# Designing a minibinder against Cse60

The binder covered a patch of Cse60, a sporulation protein from Clostridium, where a helix lies beside a strand and a hydrophobic loop. The helix presents charged and polar side chains at one end and nonpolar ones toward the other.

Target sequence: MQQIEMNFVIFDEDSVQKGFDEFKVLVESELEIFHDKAIITFYTDDIYITKEFSNYVIALSAAGA

The starting design, an 89-residue minibinder, met this surface with its first and fourth helices: MSELVKIIIDALEQLGNLFEVRGLPNLAIKYAKKLKKIKKAFEDGDLEKVIEYVIDEYENFKEYFESSDDAGKAHVKVFEKIIKLLKSQ

Structure prediction before any mutation:
């Protein structure tokens, strides 16, 4: 199990949602949205999955800007 | 303040993920070493050093982030947002 927290002070919530929608097709995962942050859980032994997700979300934020 | 700085430090760590995703482990290590200095300054309560070291990390790494693709440029924009938040304190 791999988990990442993305705070909405820094990261774009819509980009987190879009990234999750795409990654959940590839890896069993869950998204919890709070008013100030998202917590994303990936059910995999791949320790790099959260790094790839974080990078992808940031890239999406530029496309939506 | 300390909660905002914790949020910022976590975000700075996530920005460094780009170097691992691109297969650039030497840059990832250098970035992480500088991030340790930021974390130490925060633990010491020295906010001036936190700001100084975050700006220093930005200046040393922005060209590695922004070279040749849109994802890297997006990382630079997030880094600049972080600096703006720190300076507004």
């Amino acid at each position: 199990m791999q988990q990442i927290e993305m705070n909405f002070v820094i990261f774009d919530e819509d980009s987190v949602q879009k990234g999750f929608d795409e990654f959940k097709v590839l890896v069993e995962s869950e998204l919890e949205i709070f008013h100030d942050k998202a917590i994303i859980t990936f059910y995999t032994d791949d320790i790099y999955i959260t790094k790839e997700f974080s990078n992808y979300v940031i890239a999406l934020s530029a496309a939506g800007a | 303040m300390s909660e905002l700085v914790k949020i910022i430090i976590d975000a700075l760590e996530q920005l460094g993920n780009l170097f691992e995703v691109r297969g650039l482990p030497n840059l990832a290590i250098k970035y992480a070493k500088k991030l340790k200095k930021i974390k130490k300054a925060f633990e010491d309560g020295d906010l001036e050093k936190v700001i100084e070291y975050v700006i220093d990390e930005y200046e040393n790494f922005k060209e590695y982030f922004e070279s040749s693709d849109d994802a890297g440029k997006a990382h630079v924009k997030v880094f600049e947002k972080i600096i703006k938040l720190l300076k507004s304190q």

All structures and outcomes here were predicted by computation, not measured. Each round made changes to the template, meaning the best design so far.

Round 1. With N17S/A74E/H75Y, the complex was predicted to form far less readily, and the changes were dropped. S17 in binder helix 1 still touched target K51. In helix 4, E74 lay against target I58 and A62, and Y75 kept the hydrogen bond to target N55. Placing a charge on a nonpolar patch may have been costly, but E74 was not tested alone.

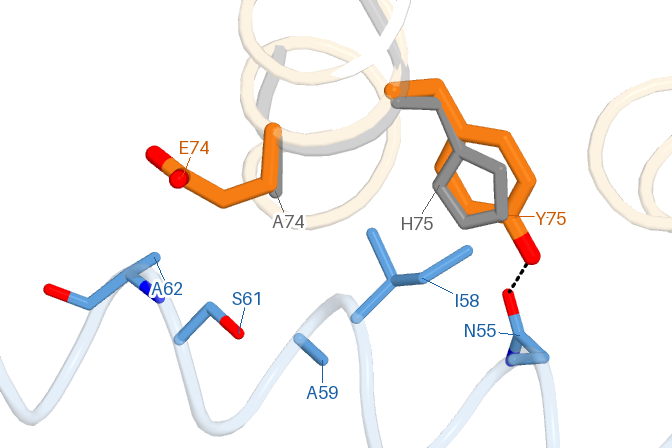
A74E/H75Y near target N55, I58 and A62, with old side chains in gray, new ones in orange and target residues in blue. Each close-up shows one of several predicted models, with close polar atoms joined by dashes; the text follows the consensus of the predictions, so the two can differ.

Round 2. The N17F form performed better than the template in the prediction and replaced it. Asparagine had touched only target K51, whereas phenylalanine reached S54 as well. The ring probably helped by covering more of the target helix, including the hydrocarbon stem of the lysine.

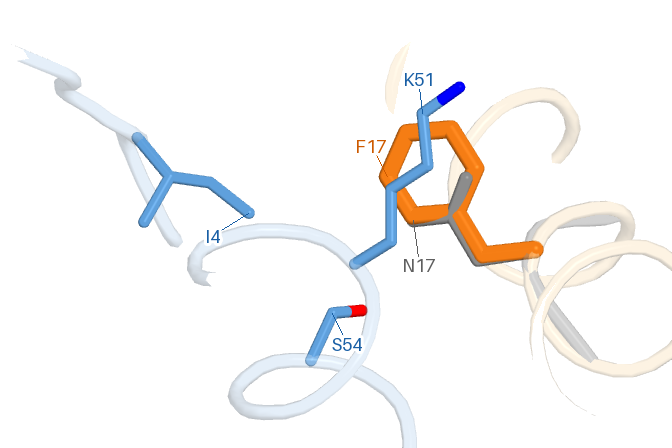
N17F beside target I4, K51 and S54.

Round 3. As for L85M, the binder was expected to bind about as well as before, so L85 stayed. From helix 4, methionine rested against target V9 and I10, which leucine had only grazed. Closer contact with this part of the loop brought no evident benefit.

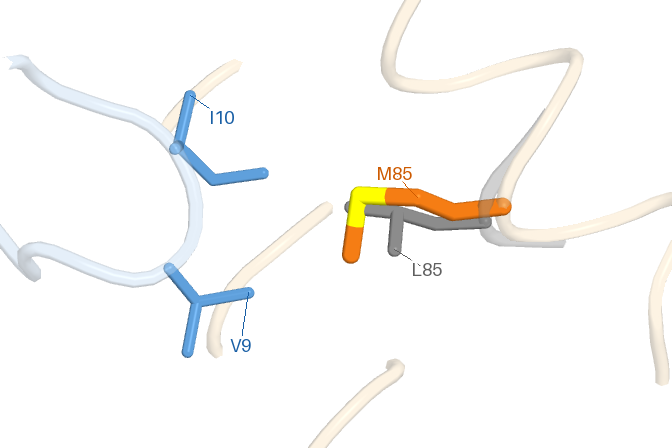
L85M next to target V9 and I10.

Round 4. F17G sent predicted binding downward, and F17 was retained. Glycine gave up target S54 and scarcely reached K51, while binder Q14 lost its hydrogen bond to target S54. This supported a packing role for the ring, though glycine may also have loosened helix 1.

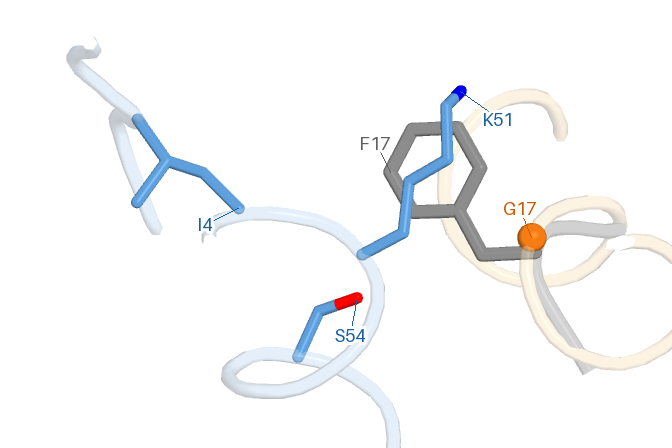
F17G with target I4, K51 and S54.

Round 5. For I7F/F17D/R22H, all in helix 1, binding was expected to fall sharply, and the template stood. F7 extended from target N7 to V9 and I10, and H22 remained peripheral. D17 made a salt bridge with target K51 and a hydrogen bond to S54. However, binder Q14 and K81 lost their bonds to target S54 and V9 respectively, and binder D10 came near the like-charged target E5. The new contacts may not have repaid those costs and the missing ring.

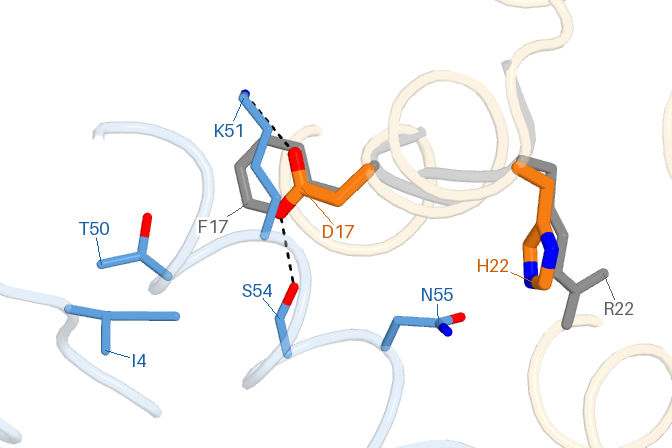
F17D/R22H near target K51, S54 and N55.

Round 6. After F17R/L18I/E20K, the modelled complex formed far less readily, and the set was discarded. R17 lost the ring's contact with target S54, while I18, like leucine, only brushed target N55. K20 could not keep glutamate's salt bridge to target K51. Two new positive charges beside that lysine plausibly repelled it.

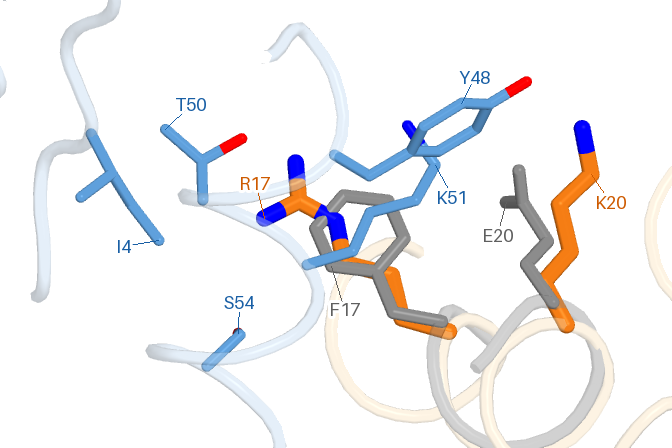
F17R/E20K around target Y48, K51 and S54.

Round 7. The Q14T/L18F/E20R form was predicted to perform worse than the template and was not kept. In helix 1, Q14 had reached target I4, F11 and the backbone of E5, but the shorter threonine engaged only target S54 and N55. F18 stayed marginal, and R20 had no lasting partner. The binder shifted, and its E13 took over the salt bridge to target K51, apparently without making up for the losses.

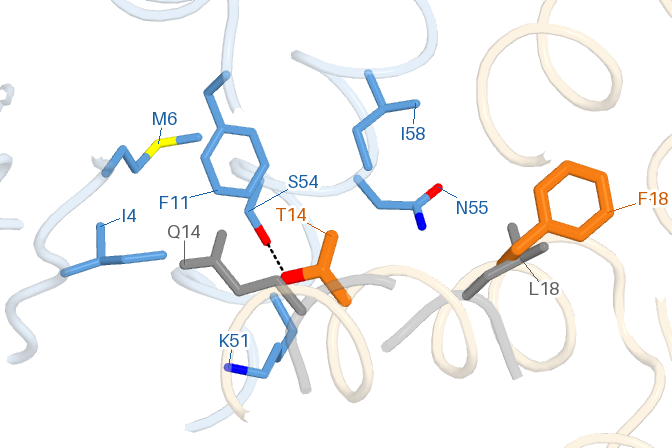
Q14T/L18F among target I4, F11, S54 and N55.

Round 8. With L4K/R22N/H75F, the design ended up binding far worse in the prediction and was set aside. L4 and R22 in helix 1 had been on the fringe of the interface, while H75 had made a hydrogen bond to target N55 that a phenylalanine side chain cannot form. The binder could not be placed reliably, so there were no new contacts to explain the result.

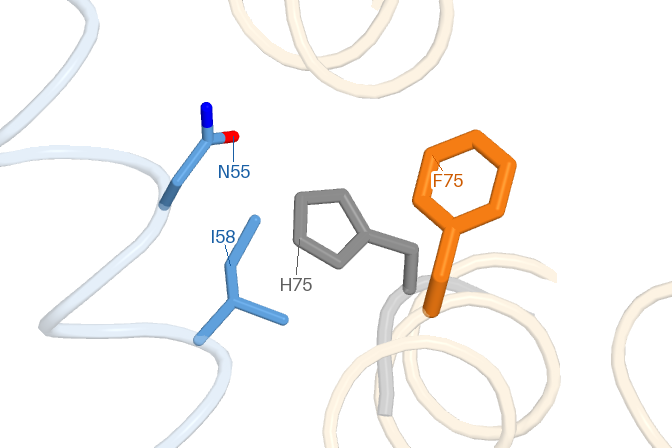
H75F with target N55 and I58.

Round 9. For V21W/A74F/V78I, the direction of predicted binding was steeply downward, leaving the template unchanged. W21 in helix 1 traded target K51 and E52 for N55. In helix 4, F74 traded target I58 for S61, while I78 settled against target I58. Binder H75 lost its hold on target N55, and binder K81 its bond to target I10, suggesting that the added bulk displaced existing interactions.

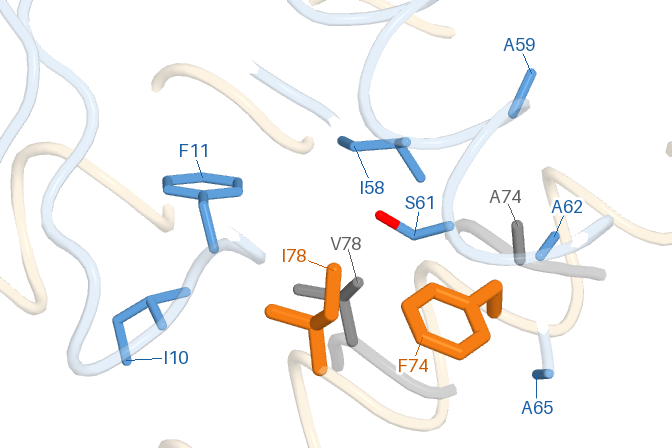
A74F/V78I facing target I10, I58, S61 and A62.

Round 10. For F17W/A71V/V78L, binding was expected to rise, and all three changes entered the template. W17 added target I4 and T50 to the ring's contacts, and V71 in helix 4 closed in on target A59. Where V78 had hardly reached the target, L78 met its I10, F11 and I58. Leucine's longer reach plausibly suited this hydrophobic site between loop and helix, though no change was isolated.

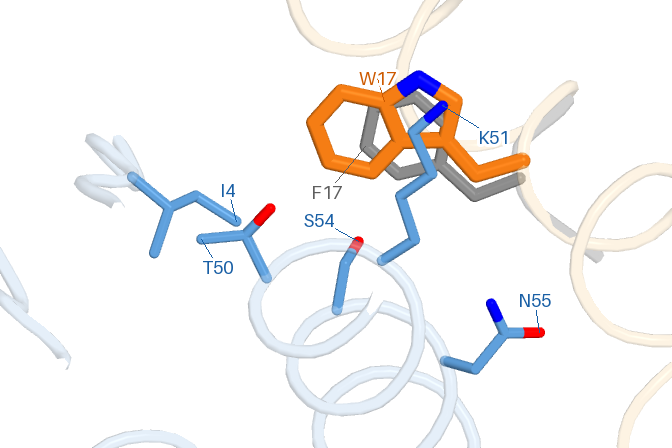
F17W beside target I4, T50, K51 and S54.

Round 11. With L85I, the complex was predicted to form about as readily, and leucine stayed. Both isomers only skimmed target V9 and I10. Together with the methionine result, this suggested that the position had little preference among similar hydrophobic side chains.

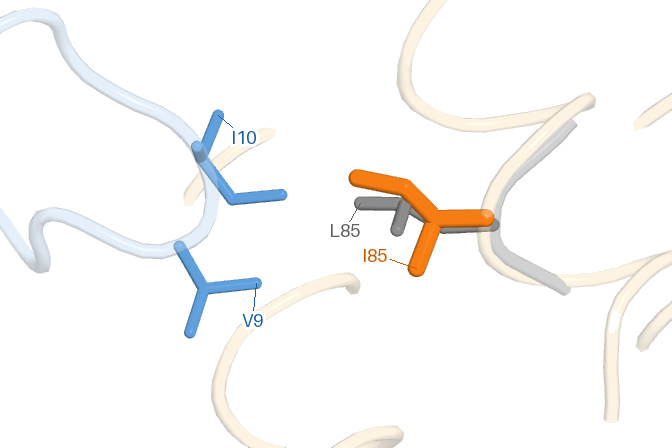
L85I near target V9 and I10.

Round 12. The L18G form performed worse than the template in the prediction, so L18 remained. Neither residue made much contact with target N55, but binder I7 and I82 both lost touch with target I10. The cost may have been indirect, since glycine favors helices poorly and removes internal packing.

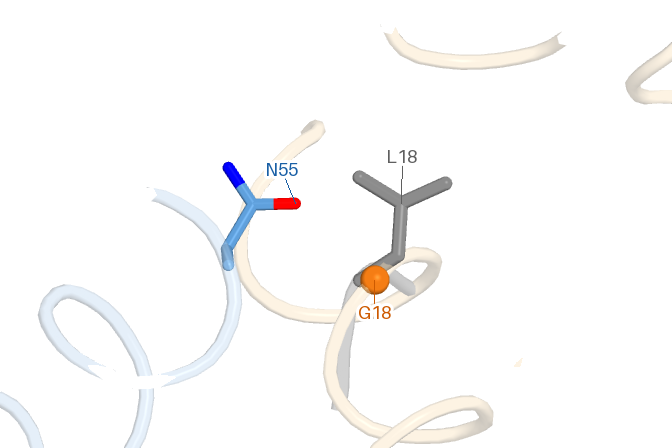
L18G opposite target N55.

Round 13. As for L15F/E20D/V21A in helix 1, the design was predicted to bind far worse and was dropped. F15 gained contact with target I58. D20 kept the salt bridge to target K51 but no longer lay along its side chain, and A21 lost valine's contacts with target K51 and E52. Binder K81 also lost its bond to target I10. Charge pairing without the surrounding packing may have been insufficient.

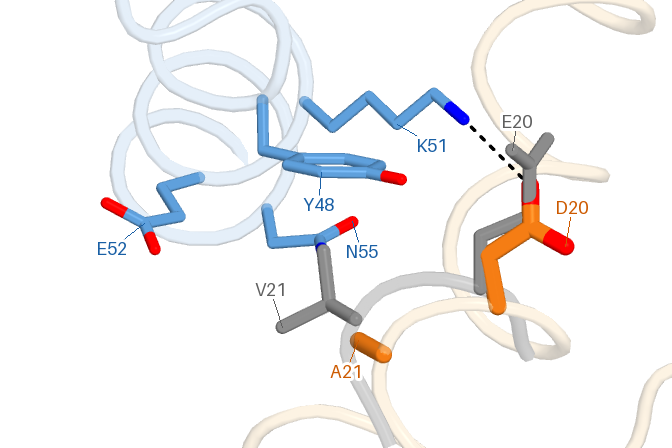
E20D/V21A near target K51, E52 and N55.

Round 14. W17F/Y64S/E66P moved predicted binding upward, giving a new template. F17 kept target K51 and S54 but gave up I4 and T50. Neither binder position 64, in helix 3, nor 66, in a loop, had a lasting target contact before or after. Binder K81 regained its bond to target V9, but the contacts did not clearly explain the gain, which may have arisen within the binder's own fold.

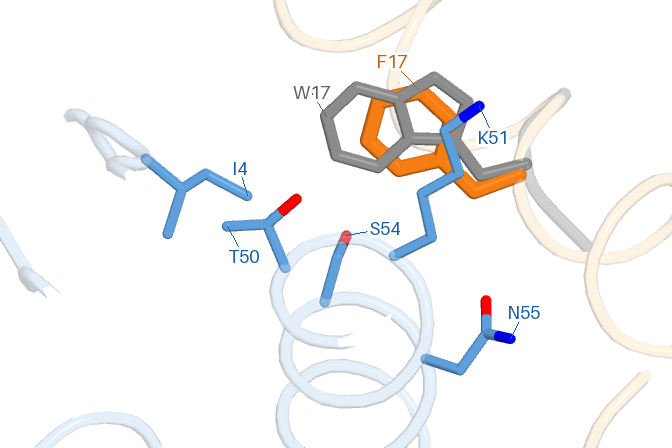
W17F with target I4, T50, K51 and S54.

Round 15. For F17H/V71E/K81Y, binding was expected to fall, and the template was kept. H17 lost contact with target S54, and binder Q14 lost its hydrogen bond there. E71 only grazed the target helix. In helix 4, K81 had bonded to the backbone of both target V9 and I10, whereas tyrosine held only V9. Lysine's flexible reach and ammonium group probably suited that loop better.

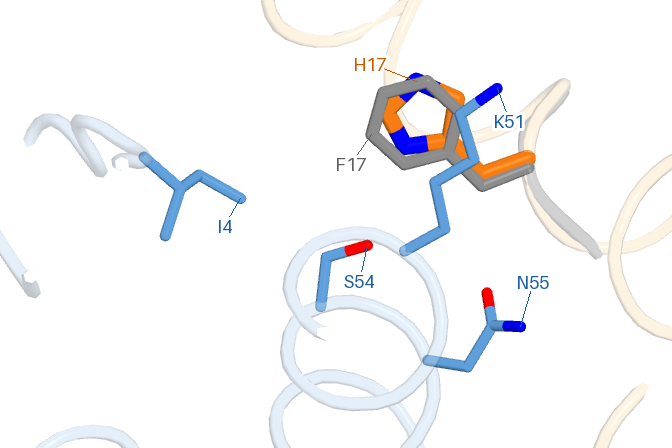
F17H beside target K51 and S54.

Round 16. Upon F17Y/V21N/H75S, the modelled complex formed far less readily, and the changes were discarded. Y17 preserved the ring's contacts. N21 made hydrogen bonds to target N55 and the backbone of K51 but lost E52, while S75 gave up target N55 and scarcely reached I58. The new polar bonds apparently could not replace what valine and histidine had supplied.

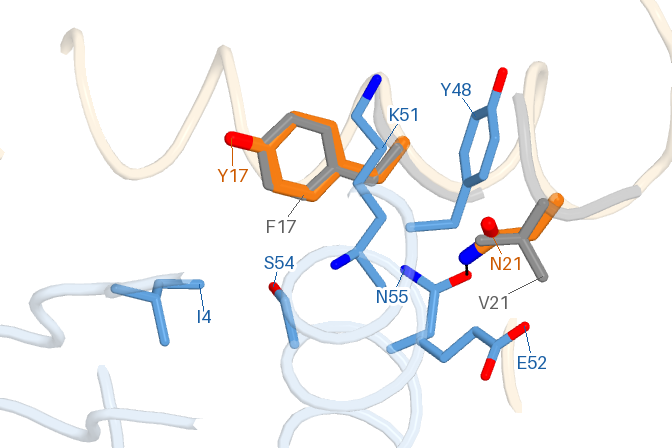
V21N/F17Y among target K51, E52, S54 and N55.

The best design came from round 14. It carried N17F/Y64S/E66P/A71V/V78L and had a confidently modelled interface, with far better predicted binding than the start.

Final sequence: MSELVKIIIDALEQLGFLFEVRGLPNLAIKYAKKLKKIKKAFEDGDLEKVIEYVIDEYENFKESFPSSDDVGKAHVKLFEKIIKLLKSQ

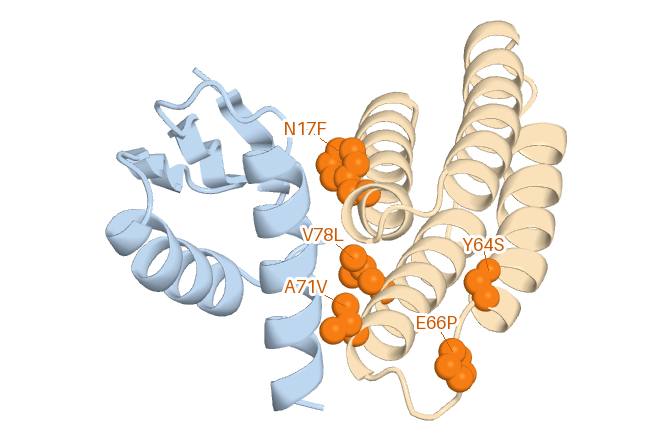
The final complex, with the target in pale blue, the binder in pale orange and side chains that differ from the start as orange spheres.

On binder helix 1, the predictions favored phenylalanine at 17 over target K51 and S54, the only gain traced to a single change. Around it, the better designs kept E20 to pair with target K51, a compact hydrophobic V21, and Q14 to span the target's strand and helix. Binder I7 and A11 supplied nonpolar contact with the target loop.

On helix 4, they favored a small A74 against target I58, H75 for both packing and hydrogen bonding at target N55, L78 among target I10, F11 and I58, and K81 on the loop backbone. These preferences came from combined changes and were less certain. The predictions argued against glycine at binder 17 or 18, positive charges beside target K51, bulk or charge at binder 74, and trading established packing for new polar bonds.